# Mutating an antibody against Internalin-A

The target is Internalin-A: MDKFEIRDDENGVGKVLILKGSWSDHVLNYMLSNNIKALRLANSLGFKERDISFISKLTFLKSLEIYVWDATGLKSIESLPQLEVLGLQCKSQQKIDFFELFRFEGFFSYLV

We start from this antibody Fv, with each chain numbered sequentially: VH: EVQLVESGGGLVQPGRSLRLSCAASGFTFRDSNMHWVRQAPGKGLEWVSGISRRTSNTDYADSVKGRFTISRDNAKNSLYLQMNSLRAEDTALYYCAKDYSGRDPFLRGMAYWGQGTLVTVSS VL: DIQMTQSPSSLSASVGDRVTITCRASQSIPKFLNWFQHKPGKAPKLLIYGASSLQSGVPSRFSGSGSGTDFTLTISSLQPEDFATYYCQQQVEPSISTFGQGTKLEIK

Predicted structure:
């Protein structure tokens, strides 16, 4: 049973995977096989986990949206060398080194 | 100046079809997410359908899914709602609404609305 | 699906009163919450977006707060023109939305 949805990304990065269950190698393999470079995580869209540190392995990502209010592992975003779009709504308790993010020529939006 | 003008409403019998149109001006239409929102007599606002900018992803409220089809023609700056198999509960004032039109993945807001077009479904 | 529940369903208040209206989302929607004012015979008007950002042209007596699942619209000093029905609206996915059931505010 598939635990994700695929849509066209409104931010211009091709297809986006909206994860509706737990992260797994199946999801990773699907993204790689289908050249999907955008990921969206949101509690209200079906993603029920807090820990998003798995994204550090997703070095191919160009777009990442995280709408998980109590997310942990947000520093993993700093490991994404190709990121062009970042949408982030998470509690301000977590610290991200935005200096590393500013070196990307892309669009970023976040809430602290 | 942003303007949205709905048309195509009227009185129809249950089971029939109507097509609503919304003519847009004063902004870059293809860069905006667009929505239909309705209000039945004595009821609150109900979101009906939305269509994404540029990509034309479409979404529907459960109450209309399978019966209504949202579409857009970016060359004509027009939004449409094809309403098939109409029911009495579809009776409402139907609004066209323009959402935020930038690239910021965080921002939303239906800041501009038309005046609405009335659809009455009655025997 | 995300359900939006407003409280109260209606209230009466006097000019000058401080009014609060609350909205609860059935699932976390961080700050993807908008507030609208709707008067009879007019199109809805966006007041607040992103839970707390004031839309251009909206009087500063309106404010929004909250995050996650619980949100509040506040009118700091009620004016006669604030008679209306108020709606919260979630918009986590840009092309999908859900309105609350509305709060009717009557001015005494």
């Amino acid at each position: 049973m598939d635990k994700f949805e695929i849509r066209d990304d409104e931010n211009g990065v091709g297809k986006v995977l909206i994860l509706k269950g737990s992260w797994s190698d199946h999801v990773l393999n699907y993204m790689l096989s289908n050249n999907i470079k955008a990921l969206r995580l949101a509690n209200s869209l079906g993603f029920k986990e807090r820990d998003i540190s798995f994204i550090s392995k997703l070095t191919f990502l160009k777009s990442l949206e995280i709408y998980v209010w109590d997310a942990t592992g947000l520093k993993s975003i700093e490991s994404l060398p190709q990121l062009e779009v970042l949408g982030l709504q998470c509690k301000s308790q977590q610290k991200i080194d935005f200096f590393e993010l500013f070196r990307f020529e892309g669009f970023f939006s976040y809430l602290v | 100046e942003v303007q949205l003008v709905e048309s195509g409403g009227g009185l129809v019998q249950p089971g029939r079809s109507l097509r609503l149109s919304c003519a847009a001006s004063g902004f870059t239409f293809r860069d905006s997410n667009m929505h239909w929102v309705r209000q039945a007599p004595g009821k609150g606002l109900e979101w009906v359908s939305g269509i994404s900018r540029r990509t034309s992803n479409t979404d529907y409220a459960d109450s209309v899914k399978g019966r209504f089809t949202i579409s857009r023609d970016n060359a004509k700056n027009s939004l449409y709602l094809q309403m098939n198999s109409l029911r009495a509960e579809d009776t409402a004032l139907y609004y066209c609404a323009k959402d935020y039109s930038g690239r910021d993945p965080f921002l939303r807001g239906m800041a501009y609305w038309g005046q609405g077009t009335l659809v009455t479904v009655s025997s | 699906d995300i359900q939006m529940t407003q409280s109260p369903s209606s209230l009466s208040a006097s000019v000058g009163d401080r009014v609060t209206i609350t909205c609860r989302a059935s699932q976390s929607i961080p700050k993807f919450l908008n507030w609208f004012q709707h008067k009879p015979g007019k199109a809805p008007k966006l007041l607040i977006y992103g839970a707390s950002s004031l839309q251009s042209g909206v009087p500063s007596r309106f404010s929004g707060s909250g995050s996650g699942t619980d949100f509040t619209l506040t009118i700091s000093s009620l004016q006669p023109e604030d008679f209306a029905t108020y709606y919260c609206q979630q918009q986590v996915e840009p092309s999908i939305s859900t309105f609350g059931q509305g709060t009717k505010l009557e001015i005494k």

Every structure and effect we discuss comes from a computational prediction of the interface, not from measurement.

## Heavy-chain T55->S and F106->L, light-chain F32->V

Together, these mutations are predicted to diminish binding sharply, and no reliable pose emerges. In the parent, T55 in CDR-H2 rests against target D8, F106 in CDR-H3 against Q89, S109 and L111, and F32 in CDR-L1 against Y67 and Q89. All three side chains shrink, so lost packing is plausible, but we cannot single one out.

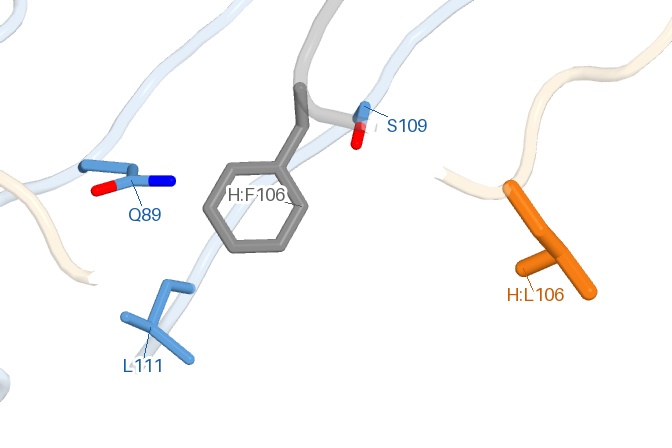
Heavy-chain F106->L overlaid on the parent's pose near target Q89, S109 and L111, with the old side chain gray, the new one orange and target residues blue. Each close-up shows one of several predicted models, with close polar atoms joined by dashes; the discussion ignores those that don't recur across predictions.

## Heavy-chain N57->Q

N57->Q is predicted to destabilize the complex severely. The parent's asparagine, in CDR-H2, lies against target R7 and hydrogen-bonds to the backbone of D8. Glutamine keeps the amide but adds a carbon, which may overshoot that partner, though the new pose is too uncertain to check.

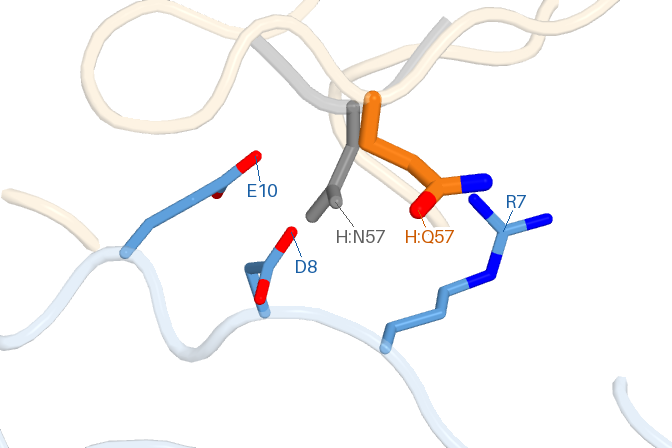
Heavy-chain N57->Q beside target R7, D8 and E10.

## Heavy-chain R54->G and Y100->P, light-chain K31->M

This design outperforms the parent in silico and takes its place. Neither heavy-chain position touches the target steadily, before or after. In CDR-L1, M31 keeps lysine's backbone hydrogen bond to target Q89 but loses its packing on W69 and L111.

Elsewhere, heavy-chain S56 gains a hydrogen bond to target D8, and R103 a salt bridge to E84. Meanwhile, heavy-chain T55 leaves D8, and hydrogen bonds disappear from heavy-chain R53 to N11 and light-chain Q27 to K48. Glycine and proline may reshape their loops, but no single mutation can take the credit.

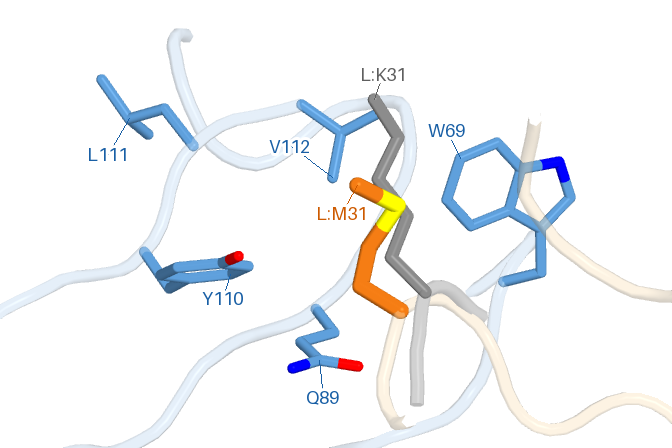
Light-chain K31->M among target W69, Q89, Y110, L111 and V112.

## Light-chain Q27->L

Q27->L is predicted to boost binding, so we carry it forward. Both side chains sit against target S44. The neighboring CDR-L1 residue S28 picks up contact with N43, while heavy-chain R103 loses its salt bridge to E84. Since glutamine had already lost its bond to K48, leucine may simply cover this spot without an unpaired amide.

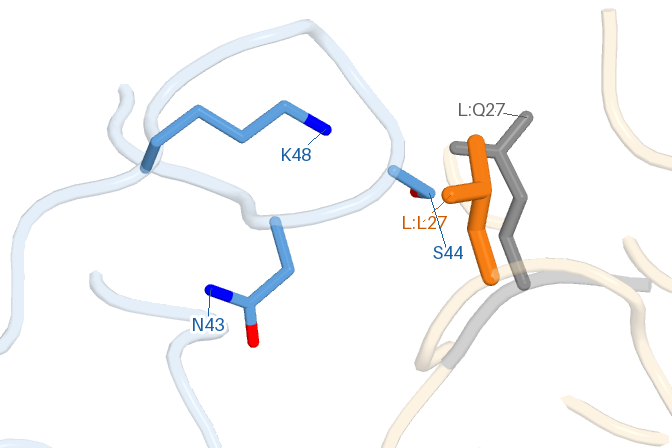
Light-chain Q27->L near target N43, S44 and K48.

## Light-chain P30->V, M31->K and S95->G

The trio underperforms badly in silico. V30 keeps proline's contacts with target Y67 and Q89 but loses W69. In this parent, M31 lies against W69, Q89 and L111, whereas lysine retains only the backbone bond to Q89. In CDR-L3, glycine gives up serine's hydrogen bond to R7. Loosening CDR-L1's hold on the tryptophan may be costly, although the mutations are not separated.

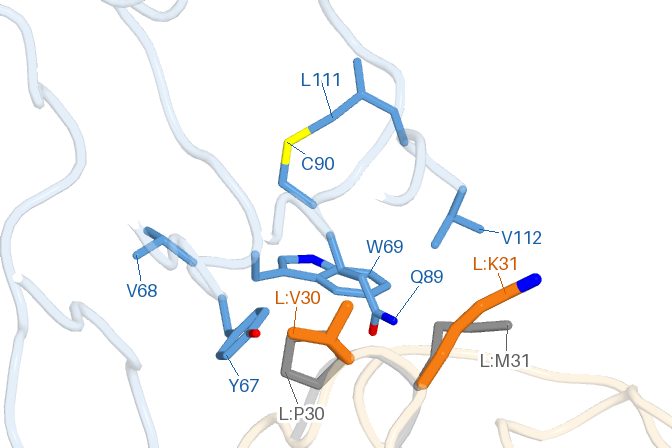
Light-chain P30->V and M31->K facing target Y67, W69, Q89 and L111.

## Heavy-chain N57->G and D104->E, light-chain F32->W

Here the mutations are predicted to destabilize the complex greatly, leaving no trustworthy pose. The parent's N57 hydrogen-bonds to target E10 and the D8 backbone, which glycine has no side chain to reach. D104 in CDR-H3 bonds to S109, and F32 fits against Y67 and Q89. Enlarging either could also spoil the fit.

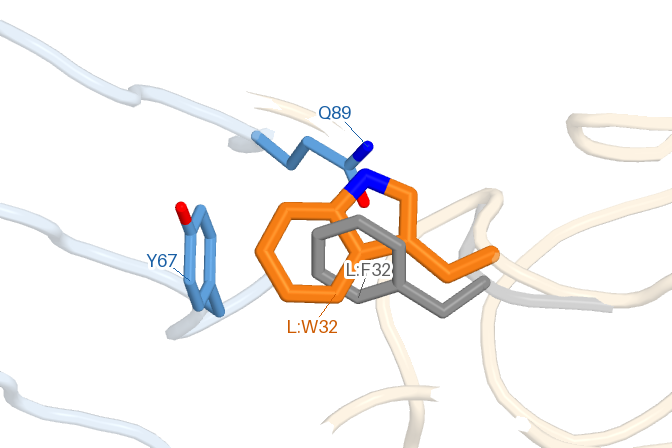
Light-chain F32->W overlaid on the parent's pose beside target Y67 and Q89.

## Heavy-chain F29->V

F29->V is predicted to stabilize the complex, giving us a new parent. Neither residue at this CDR-H1 position makes steady target contact, but nearby CDR-H2 gains some: S52 hydrogen-bonds to target E10, T55 settles against E10, and the S56 backbone bonds to D8. Heavy-chain P105 loses touch with E65. The effect is presumably indirect, with the smaller side chain letting the loops shift.

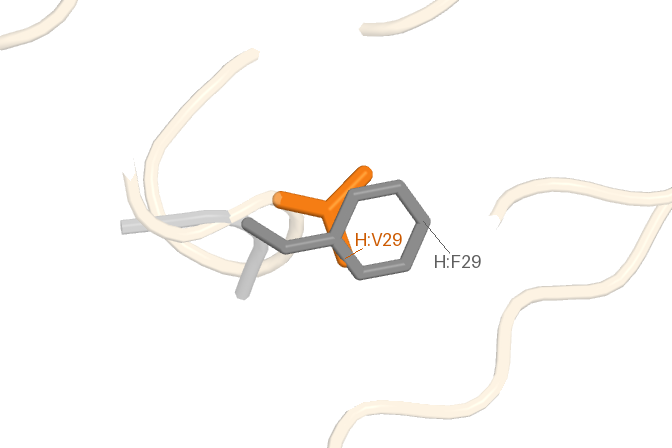
Heavy-chain F29->V, with no target residue close enough to draw.

## Heavy-chain R103->Y, light-chain S95->G and I96->F

We see a steep loss in silico: this design underperforms, and its placement is uncertain. The parent's R103 in CDR-H3 forms a salt bridge with target E105, which neutral tyrosine cannot reproduce. S95 and I96 only graze R7, but glycine and a bulky ring could disturb CDR-L3. Any of these might contribute.

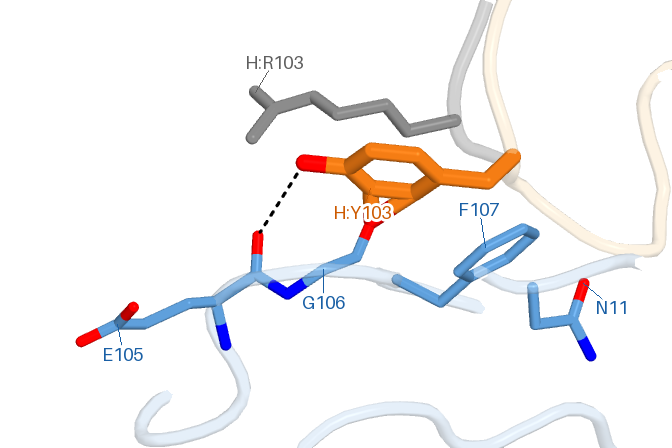
Heavy-chain R103->Y near target N11, E105, G106 and F107.

## Heavy-chain N57->S and F106->Y, light-chain P30->A

This combination is predicted to diminish binding drastically, without a dependable pose. Serine shortens the side chain that bonds to target D8 and E10. F106 now nestles among Y67, G87, L88, Q89, F108 and Y110, where an added hydroxyl may not fit. Alanine removes the proline ring lying against Y67, W69 and Q89.

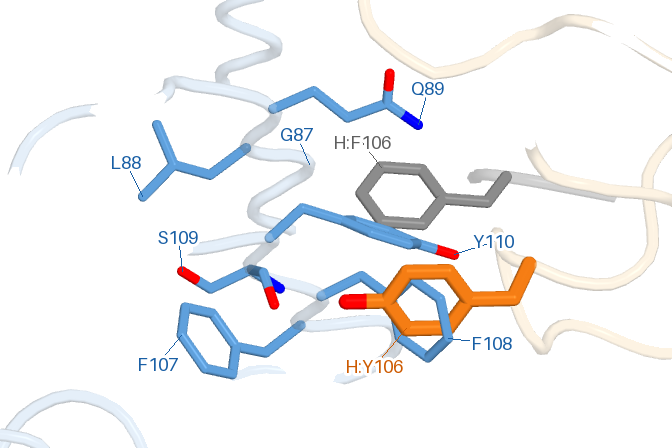
Heavy-chain F106->Y overlaid on the parent's pose among target G87, L88, Q89, F108 and Y110.

## Heavy-chain S52->E, light-chain P30->L and P94->H

Again, the design underperforms by a wide margin in silico, and we cannot place it confidently. S52 hydrogen-bonds to target E10, so glutamate would likely bring two negative charges together. P94 in CDR-L3 also touches E10, while P30 meets Y67, W69 and Q89. Replacing two prolines may additionally relax the loops.

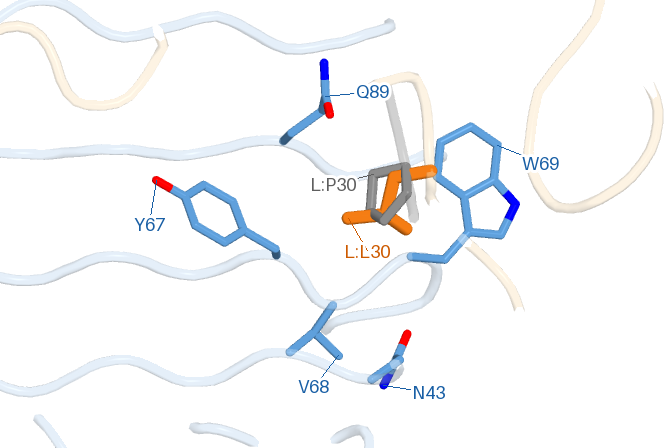
Light-chain P30->L near target Y67, W69 and Q89.

## Light-chain F32->D

On its own, F32->D is predicted to destabilize the complex markedly. Aspartate hydrogen-bonds to target Q89, and heavy-chain R108 gains a salt bridge to E65. But the ring's packing on Y67 and Q89 is gone, as is light-chain M31's packing on Q89. New polar bonds apparently cannot replace a well-fitted aromatic surface.

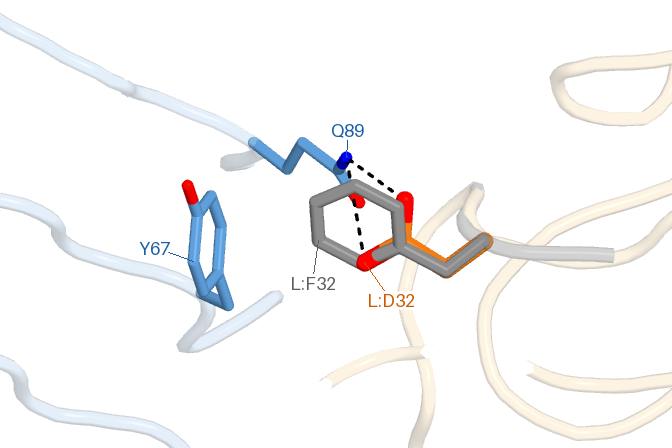
Light-chain F32->D beside target Y67 and Q89.

## Heavy-chain N57->S

N57->S alone is predicted to diminish binding greatly, so it could account for the earlier triple mutant's loss. No firm pose remains. Asparagine lies along target R7 and D8 while bonding to the D8 backbone and E10. Serine is probably too short for that job, just as glutamine seems too long.

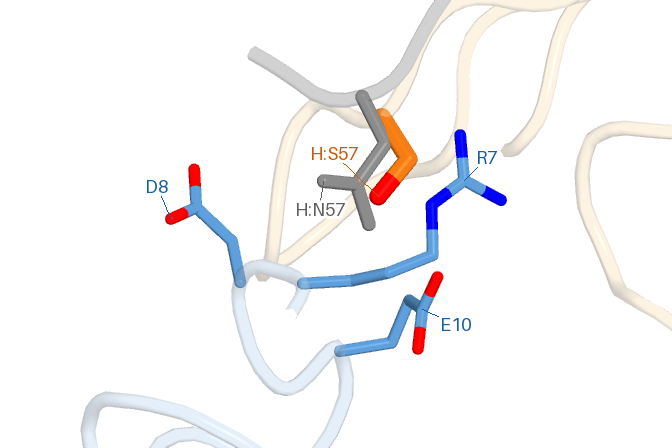
Heavy-chain N57->S overlaid on the parent's pose near target R7, D8 and E10.

## Heavy-chain N57->Y and F106->I, light-chain S28->N

These mutations are predicted to destabilize the complex heavily, and the pose is unresolved. Tyrosine puts a large ring where asparagine fits against target R7, D8 and E10. Isoleucine removes the flat ring from the patch around Y67 and F108, and N28 enlarges a residue touching N43. The result fits position 57's sensitivity without isolating it.

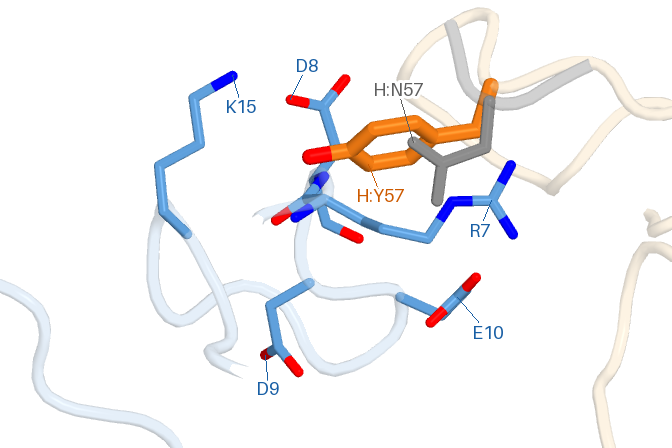
Heavy-chain N57->Y overlaid on the parent's pose near target R7, D8, D9, E10 and K15.

## Heavy-chain R53->V

R53->V underperforms severely in silico, yielding no credible pose. This CDR-H2 arginine lies along target E10 and hydrogen-bonds to its backbone and to N11. Valine has neither the reach nor the side-chain donors, and it removes a positive charge beside an acidic loop, which likely explains the loss.

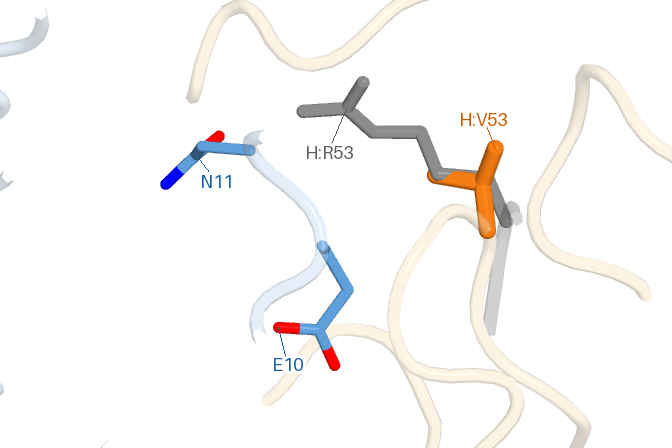
Heavy-chain R53->V overlaid on the parent's pose beside target E10 and N11.

## Light-chain V92->M

V92->M is predicted to diminish binding sharply. The CDR-L3 valine only brushes target A42, S44 and L45, so its contacts hardly explain so large an effect. Methionine may crowd the space, but we have no reliable pose to confirm that.

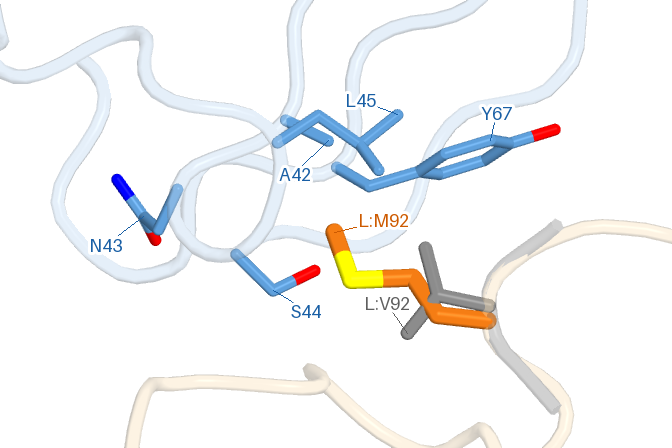
Light-chain V92->M overlaid on the parent's pose near target A42, S44, L45 and Y67.

## Light-chain S95->L

S95->L underperforms in silico, though less dramatically. Serine grazes target R7, while leucine makes no steady contact. In the heavy chain, R103 and D104 gain hydrogen bonds to N11, and P105 touches E65. However, the S52, T55 and S56 contacts that came with F29->V vanish, suggesting a shift away from the favored CDR-H2 fit.

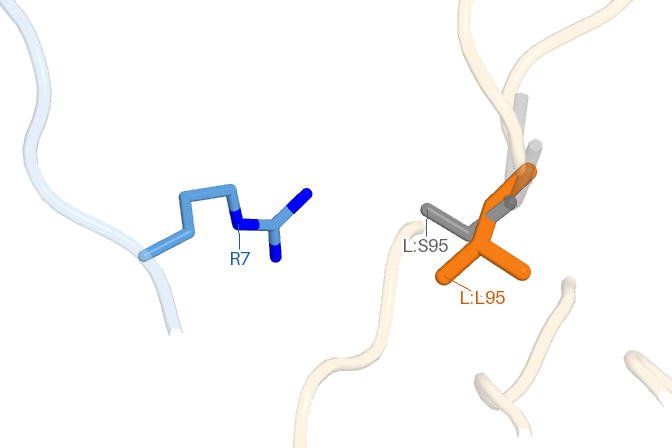
Light-chain S95->L near target R7.

## What this target wants

The best design carries heavy-chain F29->V, R54->G and Y100->P, with light-chain Q27->L and K31->M. It far outperforms the start in silico, with a confidently modelled interface.

Its sequence is: VH: EVQLVESGGGLVQPGRSLRLSCAASGFTVRDSNMHWVRQAPGKGLEWVSGISRGTSNTDYADSVKGRFTISRDNAKNSLYLQMNSLRAEDTALYYCAKDPSGRDPFLRGMAYWGQGTLVTVSS VL: DIQMTQSPSSLSASVGDRVTITCRASLSIPMFLNWFQHKPGKAPKLLIYGASSLQSGVPSRFSGSGSGTDFTLTISSLQPEDFATYYCQQQVEPSISTFGQGTKLEIK

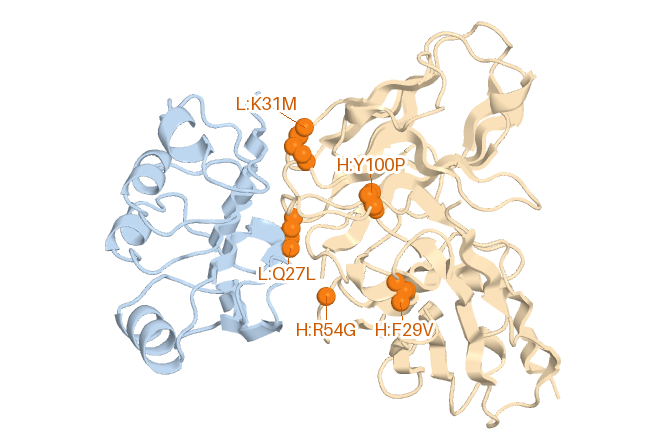
The final complex, with the target pale blue, the binder pale orange and side chains that differ from the start as orange spheres.

The predictions favor precise polar contacts along target R7 to N11. Heavy-chain N57 and R53 have the clearest support, with S52 and S56 adding hydrogen bonds. Salt bridges link heavy-chain D59 to R7, light-chain E93 to R7 and R40, and heavy-chain R103 to E105, though none is tested alone.

Around target Y67, W69 and Q89, the predictions favor nonpolar packing: rings at heavy-chain F106 and light-chain F32 and P30, with methionine at light-chain 31. Of these, only F32 is mutated alone. Leucine at light-chain 27 suits S44, and valine at heavy-chain 29 appears to help indirectly.

For predicted binding, avoid resizing heavy-chain N57, trading heavy-chain R53 for a short nonpolar residue, or putting an acid at light-chain 32. Keep light-chain V92 and S95 small too, since enlarging even these lightly touching residues is predicted to destabilize the complex.